Mutating an antibody Fv against a DUF3006 domain protein

The target was a DUF3006 domain-containing protein from Halobacteriales: MTADGSNVADGRYTAVLDRFETTDGGEELAVLLLESGDEVVAERAIPTWRLPENARRQDAVLELALRNGYVVSMTYDPETTERRTEEAQSRFDRLAERPGEESGDGNGKS

The starting Fv, numbered sequentially along each chain, was: VH: QVQLVESGGGVAQPGRSLRLSCAASGFTFRRPGMHWVRQAPGKGLEWVAGISYFGLFKYYTDSVKGRFTISRDNSRSTLYLDINSLRAEDTAVYYCARLVRFGRFGFFELWGLGTLVTVSS VL: DIQVTQSPSSLSAFVGDRVTITCRASQGKSNNFNWYQQKPGRAPKLLISSAYYLRRGVPSRFTASGSGTHFTLTISSLQPEDFATYYCQQLDNDLRPAFGGGTKVDIK

Structure prediction before any mutation:
């Protein structure tokens, strides 16, 4: 894998829909982050209408295939999407408190 | 240690160019979105530019569009800001900042100490 | 560009006072709206993320509320270490952050 993400090998990748962008002409693009193992290795923008309808949301996880550098297939993965959403919420909760959340130091002596 | 260190600031004449650098260490650089935020003396924070993970998208505030270029070199864990056609109003401390996201939650989690750019004739 | 208007631009208060800072964005649909504290000569520090979520380690006297385009930060009982400049910041879904103009909180 290259450090700049522009020369990734053809093959299958897990992809995450990171965000949406709008072109000057008003077309909506979905920005996908391609993963290999634990690393984000590439970034691809595609028109939103090319995505499965049920995957047209931030943090949707897809399996996709590259051929000659182009995205040639995409399949939504709803189970992984749900699991990662819960994990992201859990990581955020470690950095920040919801309103009314107590500290964790209990009633005993420390 | 997780840190961001800016460099390349200094005194310059109007119309000249500068390159600011931001060296990142202690984290995987290519995952976060990276941004430049500036603060003129005695003034508030102004977001200047942002760049996506691999530079596919670059964003600029209107006042610098066409004059500033943001870039990154992920192999060197370095963010750049090329400031061309410097103007007096570009005088500011320039901060490098890391944006983090956890699902829909995003914020500037890590900031450098800043580098001062002074534009004077 | 999204405009964020913050008020007041400055205030003076006694230790123990309740202070409220308000921000309005020209547009926006998300609660991804953050609050930062900045002391002289230092970079900003996150207080509250996503409208309501207090960063761990930040005192509970800091609270925030709001939705859509109108947000507030409240310090329920001002302490000596709270004299600083406060910024709100909107981060919408296209990663184009916008800061408010800041509110300087001075000791009276």
């Amino acid at each position: 894998m290259t450090a700049d993400g522009s020369n990734v090998a053809d093959g299958r990748y897990t992809a995450v829909l990171d965000r949406f962008e709008t072109t000057d002409g008003g077309e909506e693009l979905a920005v996908l982050l391609l993963e290999s193992g634990d690393e984000v290795v590439a970034e691809r923008a595609i028109p939103t209408w090319r995505l499965p309808e049920n995957a047209r949301r931030q943090d949707a996880v897809l399996e996709l295939a590259l051929r000659n550098g182009y995205v040639v297939s995409m399949t939504y993965d709803p189970e992984t999407t749900e699991r990662r959403t819960e994990e992201a919420q859990s990581r955020f909760d470690r950095l920040a408190e919801r309103p009314g959340e107590e500290s964790g130091d209990g009633n005993g002596k420390s | 240690q997780v840190q961001l260190v800016e460099s390349g600031g200094g005194v310059a004449q109007p119309g000249r160019s500068l390159r600011l650098s931001c060296a990142a260490s202690g984290f995987t650089f290519r995952r976060p979105g990276m941004h430049w935020v500036r603060q003129a003396p005695g003034k508030g924070l102004e977001w200047v530019a942002g760049i996506s993970y691999f530079g596919l998208f670059k964003y600029y505030t209107d006042s610098v569009k066409g004059r500033f270029t943001i870039s990154r070199d992920n192999s060197r864990s370095t963010l750049y800001l090329d400031i061309n056609s410097l103007r007096a109003e570009d005088t500011a401390v320039y901060y490098c900042a890391r944006l983090v996201r956890f699902g829909r939650f995003g914020f500037f989690e890590l900031w450098g100490l800043g580098t001062l750019v002074t534009v004077s004739s | 560009d999204i405009q964020v208007t913050q008020s007041p631009s400055s205030l003076s208060a006694f230790v123990g006072d309740r202070v409220t800072i308000t921000c309005r964005a020209s547009q926006g649909k998300s609660n991804n709206f953050n609050w930062y504290q900045q002391k002289p000569g230092r970079a900003p520090k996150l207080l509250i993320s996503s409208a309501y979520y207090l960063r761990r380690g930040v005192p509970s006297r800091f609270t925030a509320s709001g939705s859509g385009t109108h947000f507030t930060l409240t310090i329920s009982s001002l302490q000596p270490e709270d004299f600083a400049t406060y910024y709100c910041q909107q981060l919408d879904n296209d990663l184009r952050p916008a800061f408010g103009g800041g509110t300087k909180v001075d000791i009276k």

All structures and effects on binding here are a prediction model's estimates, and none was measured.

Light-chain Y53L/R96L was predicted to impair binding. Light-chain Y53, in CDR-L2, had rested against target F92 and R98, while R96, in CDR-L3, had no consistent partner. The variant could not be placed reliably on the target, so its contacts offered no explanation, and the starting design was retained.

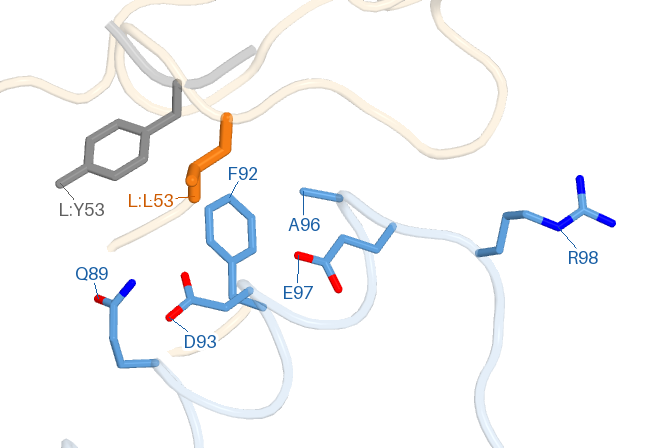
Light-chain Y53L near target F92 and R98, with the old side chain gray, the new one orange and target residues blue. Dashes in these pictures mark polar contacts in a single prediction; the description keeps to bonds found in a majority of the models.

Heavy-chain G33Y/Y53H/G106S with light-chain D94Y was predicted to improve binding, and became the best design so far. The pose shifted. In CDR-H1, Y33 hydrogen-bonded to target D18 and R19, where glycine had offered nothing. In CDR-H2, H53 lay against target L33 and E43, whereas tyrosine had touched V40. Light-chain Y94, unlike the aspartate, reached the target, lying on R19 and hydrogen-bonding to Q58; heavy-chain S106 stayed unengaged. Tyrosine suits such a site, offering a ring for arginine and a hydroxyl for polar neighbors, though no mutation could be credited alone.

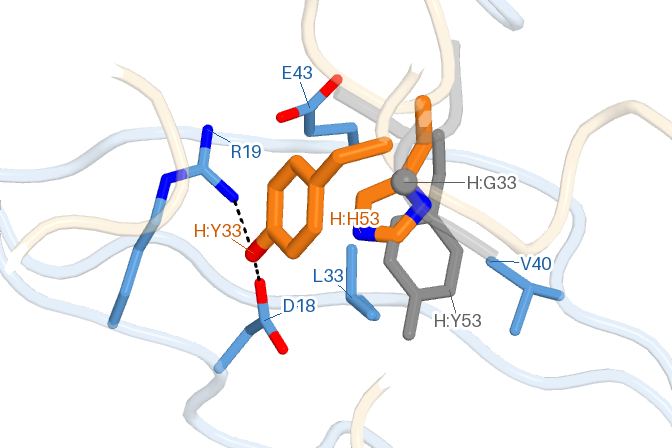
Heavy-chain Y53H and G33Y with target D18, R19, L33, V40 and E43.

Heavy-chain R30S with light-chain Y53G brought a further predicted improvement, and both were carried forward. The pose moved again. Heavy-chain S30 traded arginine's salt bridge with target E39 for hydrogen bonds to E39 and the V40 backbone, and neighboring R31 gained a salt bridge with target E35. Light-chain G53 gave up the tyrosine's contacts with target E97, R98 and P99. A closer CDR-H1 fit may have outweighed that loss.

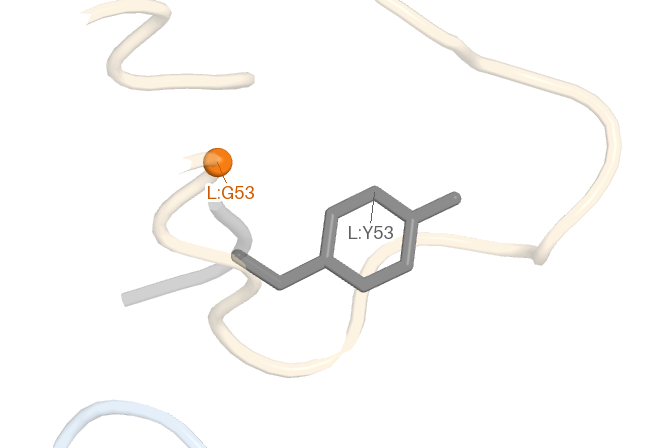
Light-chain Y53G, with the old binder laid onto the new pose and no target residue close enough to draw.

Predicted binding was impaired by heavy-chain R101N with light-chain R56I, and the pair was dropped. R101, in CDR-H3, had formed salt bridges with target D18 and D59; asparagine only hydrogen-bonded to Q58. Light-chain R56 had merely grazed target L95, so the lost charge pairing was the likelier cause.

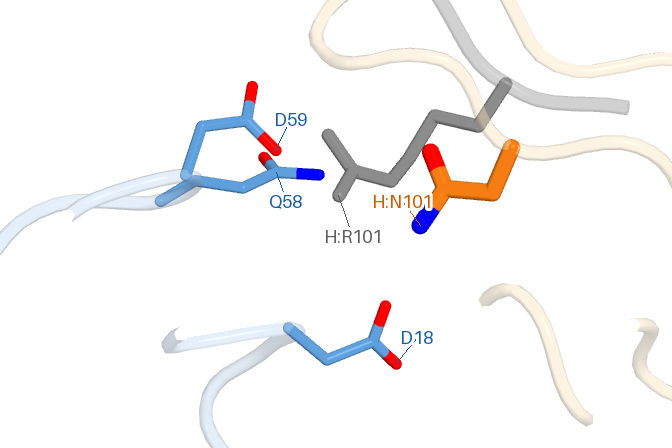
Heavy-chain R101N beside target D18, Q58 and D59.

Heavy-chain F105V left predicted binding essentially unchanged and was not adopted. Valine touched F92 on the target's helix just as phenylalanine had, suggesting that this CDR-H3 position did not need a ring.

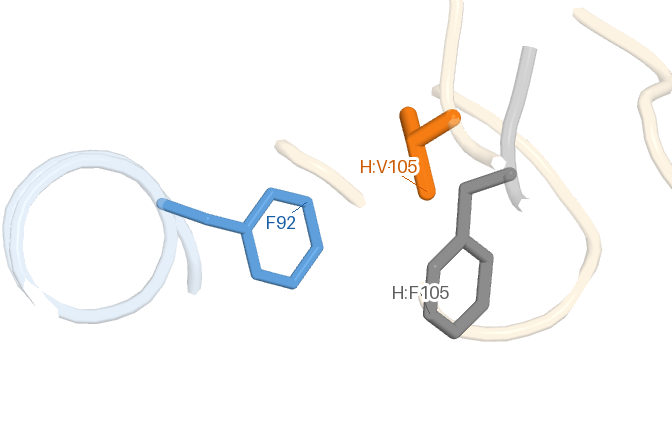
Heavy-chain F105V against target F92.

Heavy-chain G55T/L56Y was predicted to impair binding severely and was discarded. These CDR-H2 residues had sat beside E43 on a target strand. T55 made no lasting contact, Y56 touched target D4 instead of E43, and heavy-chain F54 lost its backbone hydrogen bond to E43. The larger side chains probably disturbed the loop's fit along the strand.

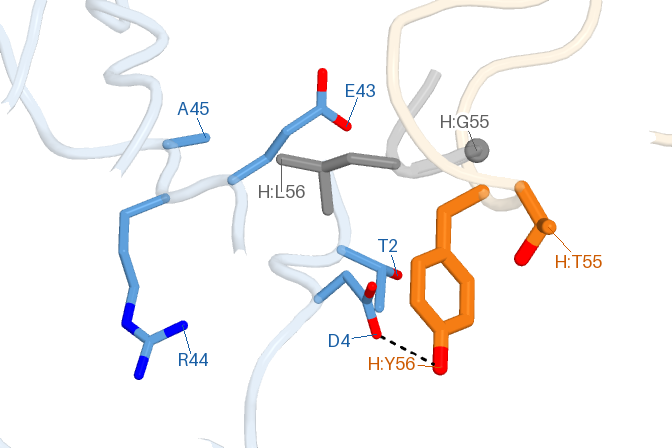
Heavy-chain L56Y and G55T near target D4, E43, R44 and A45.

Heavy-chain Y33F was also predicted to impair binding. The ring still lay on target R19, but without the hydroxyl the hydrogen bonds to D18 and R19 disappeared. The pose shifted, and heavy-chain T28 and S30 lost contact with target E39. This single mutation argued that the hydroxyl mattered, and tyrosine stayed.

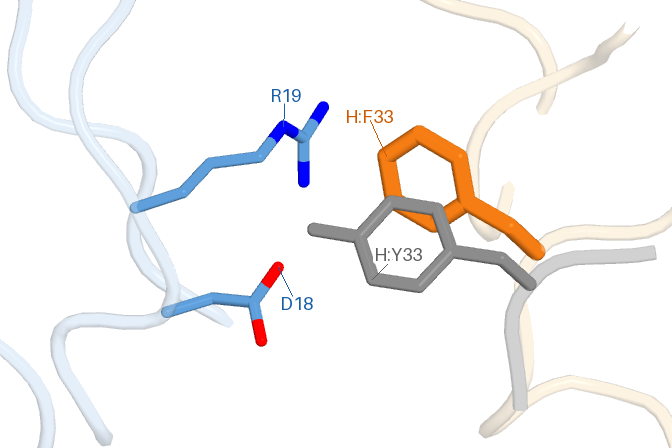
Heavy-chain Y33F with target D18 and R19.

With heavy-chain R101L, predicted binding fell sharply, so arginine was kept. Leucine only brushed target D18 and Q58, the salt bridges were gone, and heavy-chain F102 lost target L95. An acidic site is a poor home for a hydrocarbon side chain; asparagine's ability to hydrogen-bond may explain why the earlier variant suffered less.

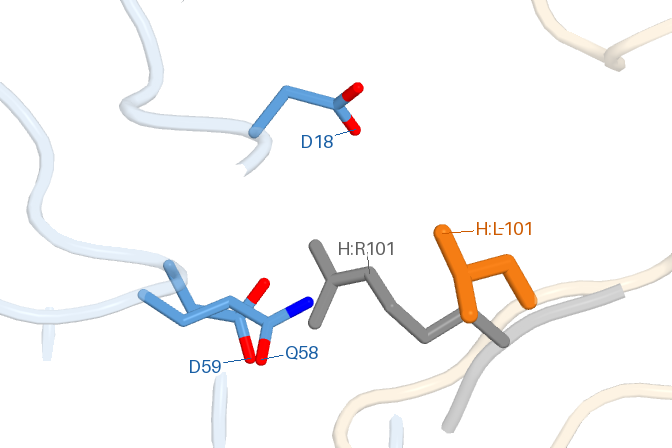
Heavy-chain R101L near target D18, Q58 and D59.

Heavy-chain S30K was predicted to impair binding and was set aside. Despite the acidic neighborhood, lysine found no stable partner, forfeiting serine's hydrogen bonds to target E39 and V40. Heavy-chain R31 also lost its salt bridge with target E35. A short polar side chain apparently served better here than a long cation.

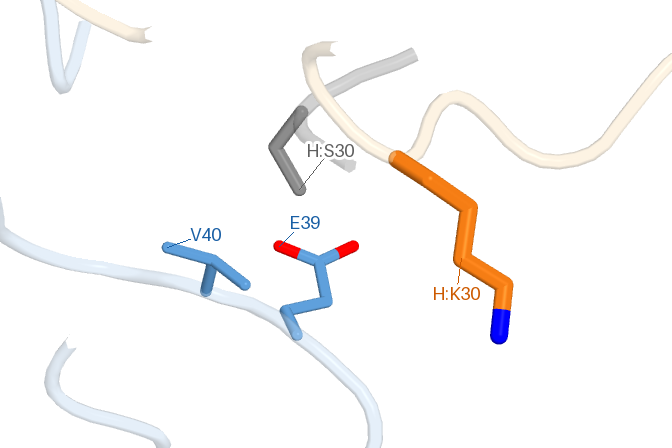
Heavy-chain S30K near target E39 and V40.

Heavy-chain F54V was predicted to improve binding and became the best design so far. Valine gave up the ring's contacts with target D4 and V41 but kept V40, A42 and the backbone hydrogen bond to E43. Heavy-chain H53 now reached target V40, and T28 met target D38. The smaller side chain may have let the neighboring residues settle closer.

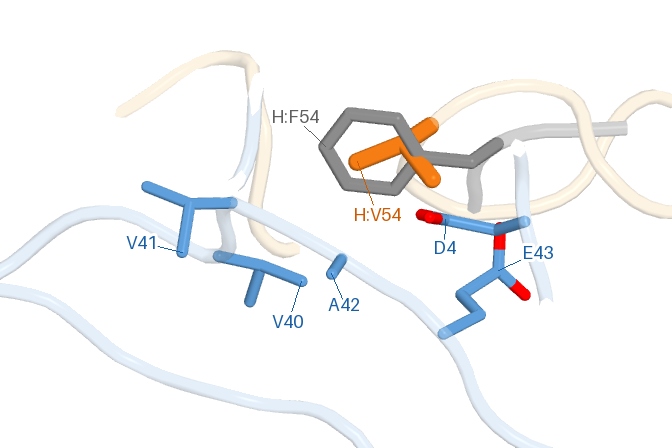
Heavy-chain F54V with target D4, V40, V41, A42 and E43.

Heavy-chain S30R/Y33G/H53Y with light-chain Y94D, all returns to starting residues, caused a large predicted impairment and was rejected. The reversions removed side chains engaging target D18, R19, E39 and Q58, and no dependable pose emerged. Those residues evidently mattered as a group.

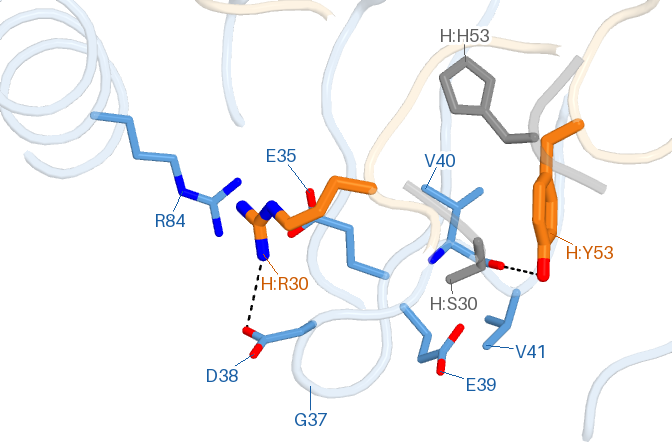
Heavy-chain H53Y and S30R with target E35, D38, E39 and V40.

Heavy-chain Y33R/H53Y/F57W/F102W was predicted to impair binding greatly and was not kept. R33 brought a positive charge up to target R19. W57 only skimmed target R19 and V31, where phenylalanine had packed, and W102 lost A88 and L95 on the target helix. Y53 gained a hydrogen bond to target D18, but repulsion and poorly fitting rings plausibly outweighed it.

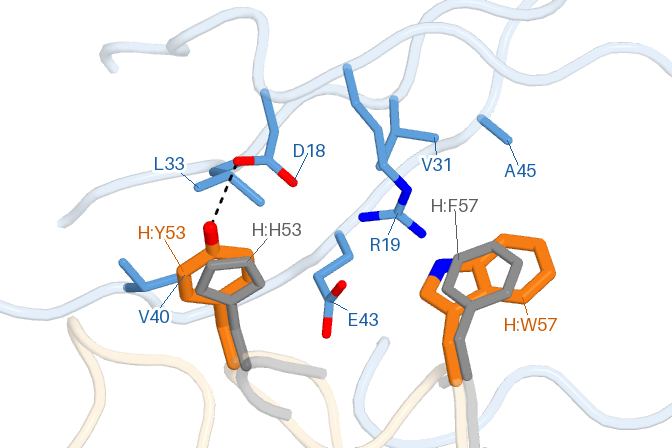
Heavy-chain H53Y and F57W among target D18, R19, V31, L33 and E43.

For heavy-chain R31I/F57D/R101K with light-chain Y52M, predicted binding was again much poorer, and none was retained. I31 lost the salt bridges to target E35 and D38. D57 paired with target R19 but sat near the like charges of E21 and E43. K101 preserved the salt bridges to target D18 and D59, and light-chain M52 extended from target F92 to L95 and A96, making positions 31 and 57 the stronger suspects.

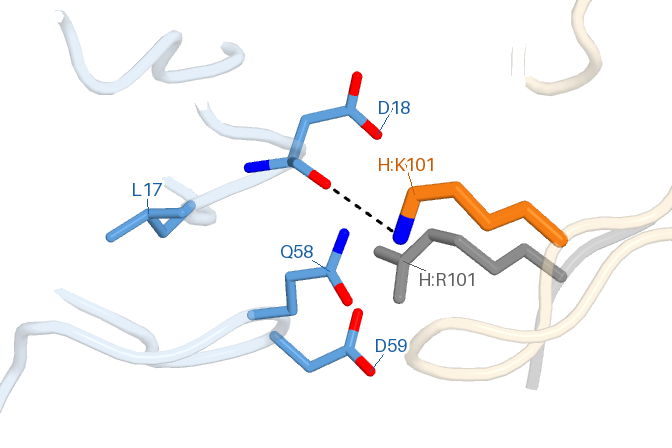
Heavy-chain R101K with target D18, Q58 and D59.

Heavy-chain T28E/F57Q/Y59L/F102Y was discarded after a steep predicted loss of binding. E28 replaced threonine's hydrogen bond to target D38 with a negative charge beside D38 and E39. Q57 hydrogen-bonded to target R19 but abandoned V31, and L59 lost a marginal contact with target E21. Y102 kept phenylalanine's helix contacts, so repulsion and lost packing elsewhere seemed more likely responsible.

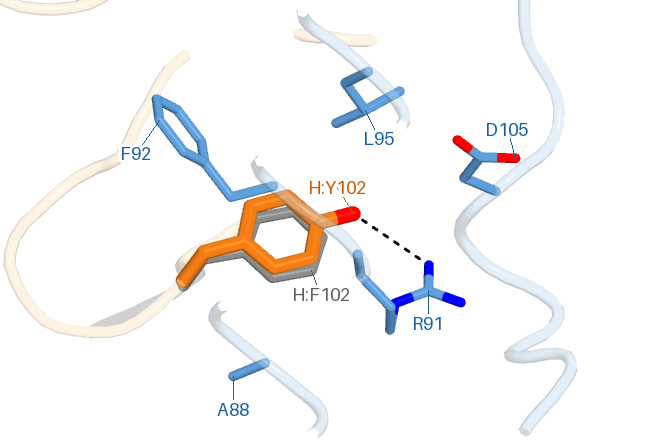
Heavy-chain F102Y against target A88, R91, F92 and L95.

Light-chain R55L made no appreciable difference to predicted binding, and arginine remained. It had only glanced off target L95, A96 and E97; leucine settled on A96, apparently too peripheral a contact to matter.

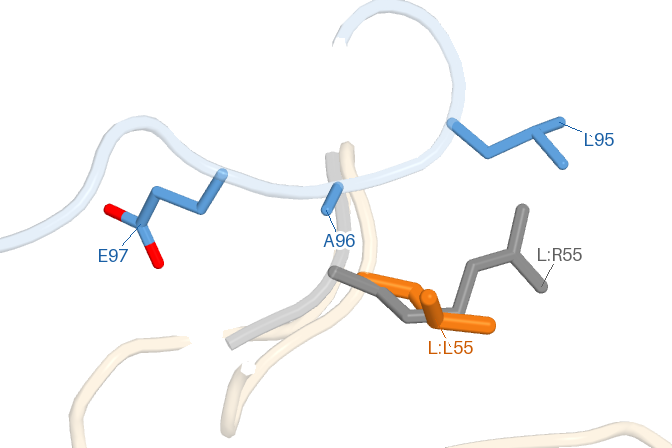
Light-chain R55L near target L95, A96 and E97.

Heavy-chain Y33K/V54F/R104Q with light-chain R56K was predicted to impair binding and was dropped. K33 replaced tyrosine's hydrogen bonds with a like charge near target R19. F54 regained target D4 and V41 while heavy-chain H53 lost V40, mirroring the earlier swap. Q104, like arginine, hardly reached target Q58, and light-chain K56 touched target L95 without arginine's backbone hydrogen bond.

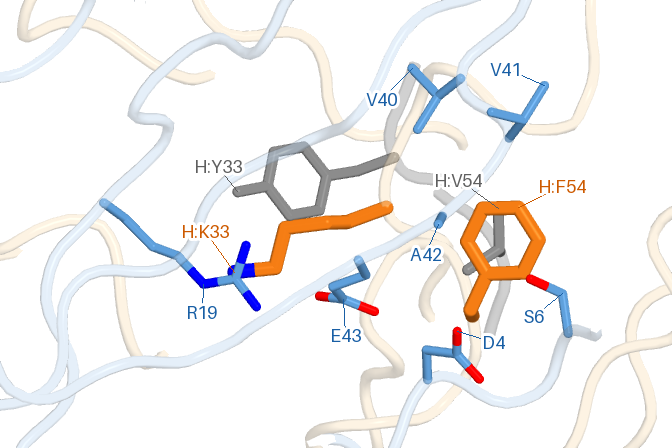
Heavy-chain V54F and Y33K with target D4, R19, V40 and E43.

Heavy-chain Y33R/F102W was likewise predicted to impair binding and was not adopted. R33 lay against target R19, like charge on like charge, without tyrosine's hydrogen bonds. W102 touched target Q89 and F92 but lost A88, R91 and L95. Either mutation could have been responsible.

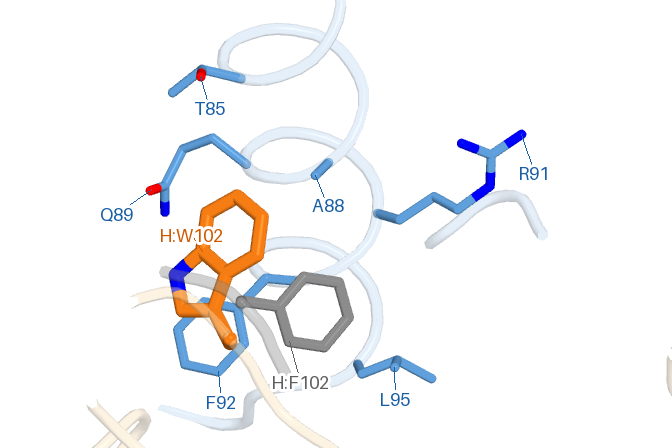
Heavy-chain F102W near target A88, Q89, R91, F92 and L95.

The best design overall carried heavy-chain R30S/G33Y/Y53H/F54V/G106S and light-chain Y53G/D94Y. It had a confidently modelled interface and was predicted to bind far better than the start: VH: QVQLVESGGGVAQPGRSLRLSCAASGFTFSRPYMHWVRQAPGKGLEWVAGISHVGLFKYYTDSVKGRFTISRDNSRSTLYLDINSLRAEDTAVYYCARLVRFGRFSFFELWGLGTLVTVSS VL: DIQVTQSPSSLSAFVGDRVTITCRASQGKSNNFNWYQQKPGRAPKLLISSAYGLRRGVPSRFTASGSGTHFTLTISSLQPEDFATYYCQQLDNYLRPAFGGGTKVDIK

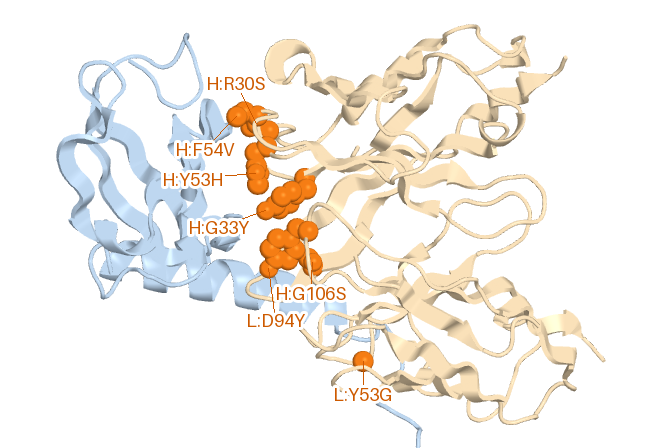
The final complex, with the target pale blue, the binder pale orange and side chains differing from the start as orange spheres.

The predictions favored a binder that matched this target's charges locally. Around target D18, R19, Q58 and D59, they favored tyrosines at heavy-chain 33 and light-chain 94, and a cation at heavy-chain 101. Along the acidic stretch from target E35 to E39, they favored short hydroxyl side chains at heavy-chain 28 and 30, with arginine at 31. Against target V40 to E43, they favored a compact CDR-H2 with H53, V54, G55 and L56 that kept its backbone hydrogen bonds, followed by F57 on target R19 and V31. The target helix around F92 was covered by heavy-chain F102, F105 and F107 and light-chain Y52, with valine tolerated at heavy-chain 105.

In the heavy chain, the single mutations argued against removing the hydroxyl at 33, a hydrophobic residue at 101 and lysine at 30. Less certainly, because they came in combinations, the predictions disfavored cations at 33, acids at 28 or 57, extra bulk at 55 and 56, and tryptophan at 102.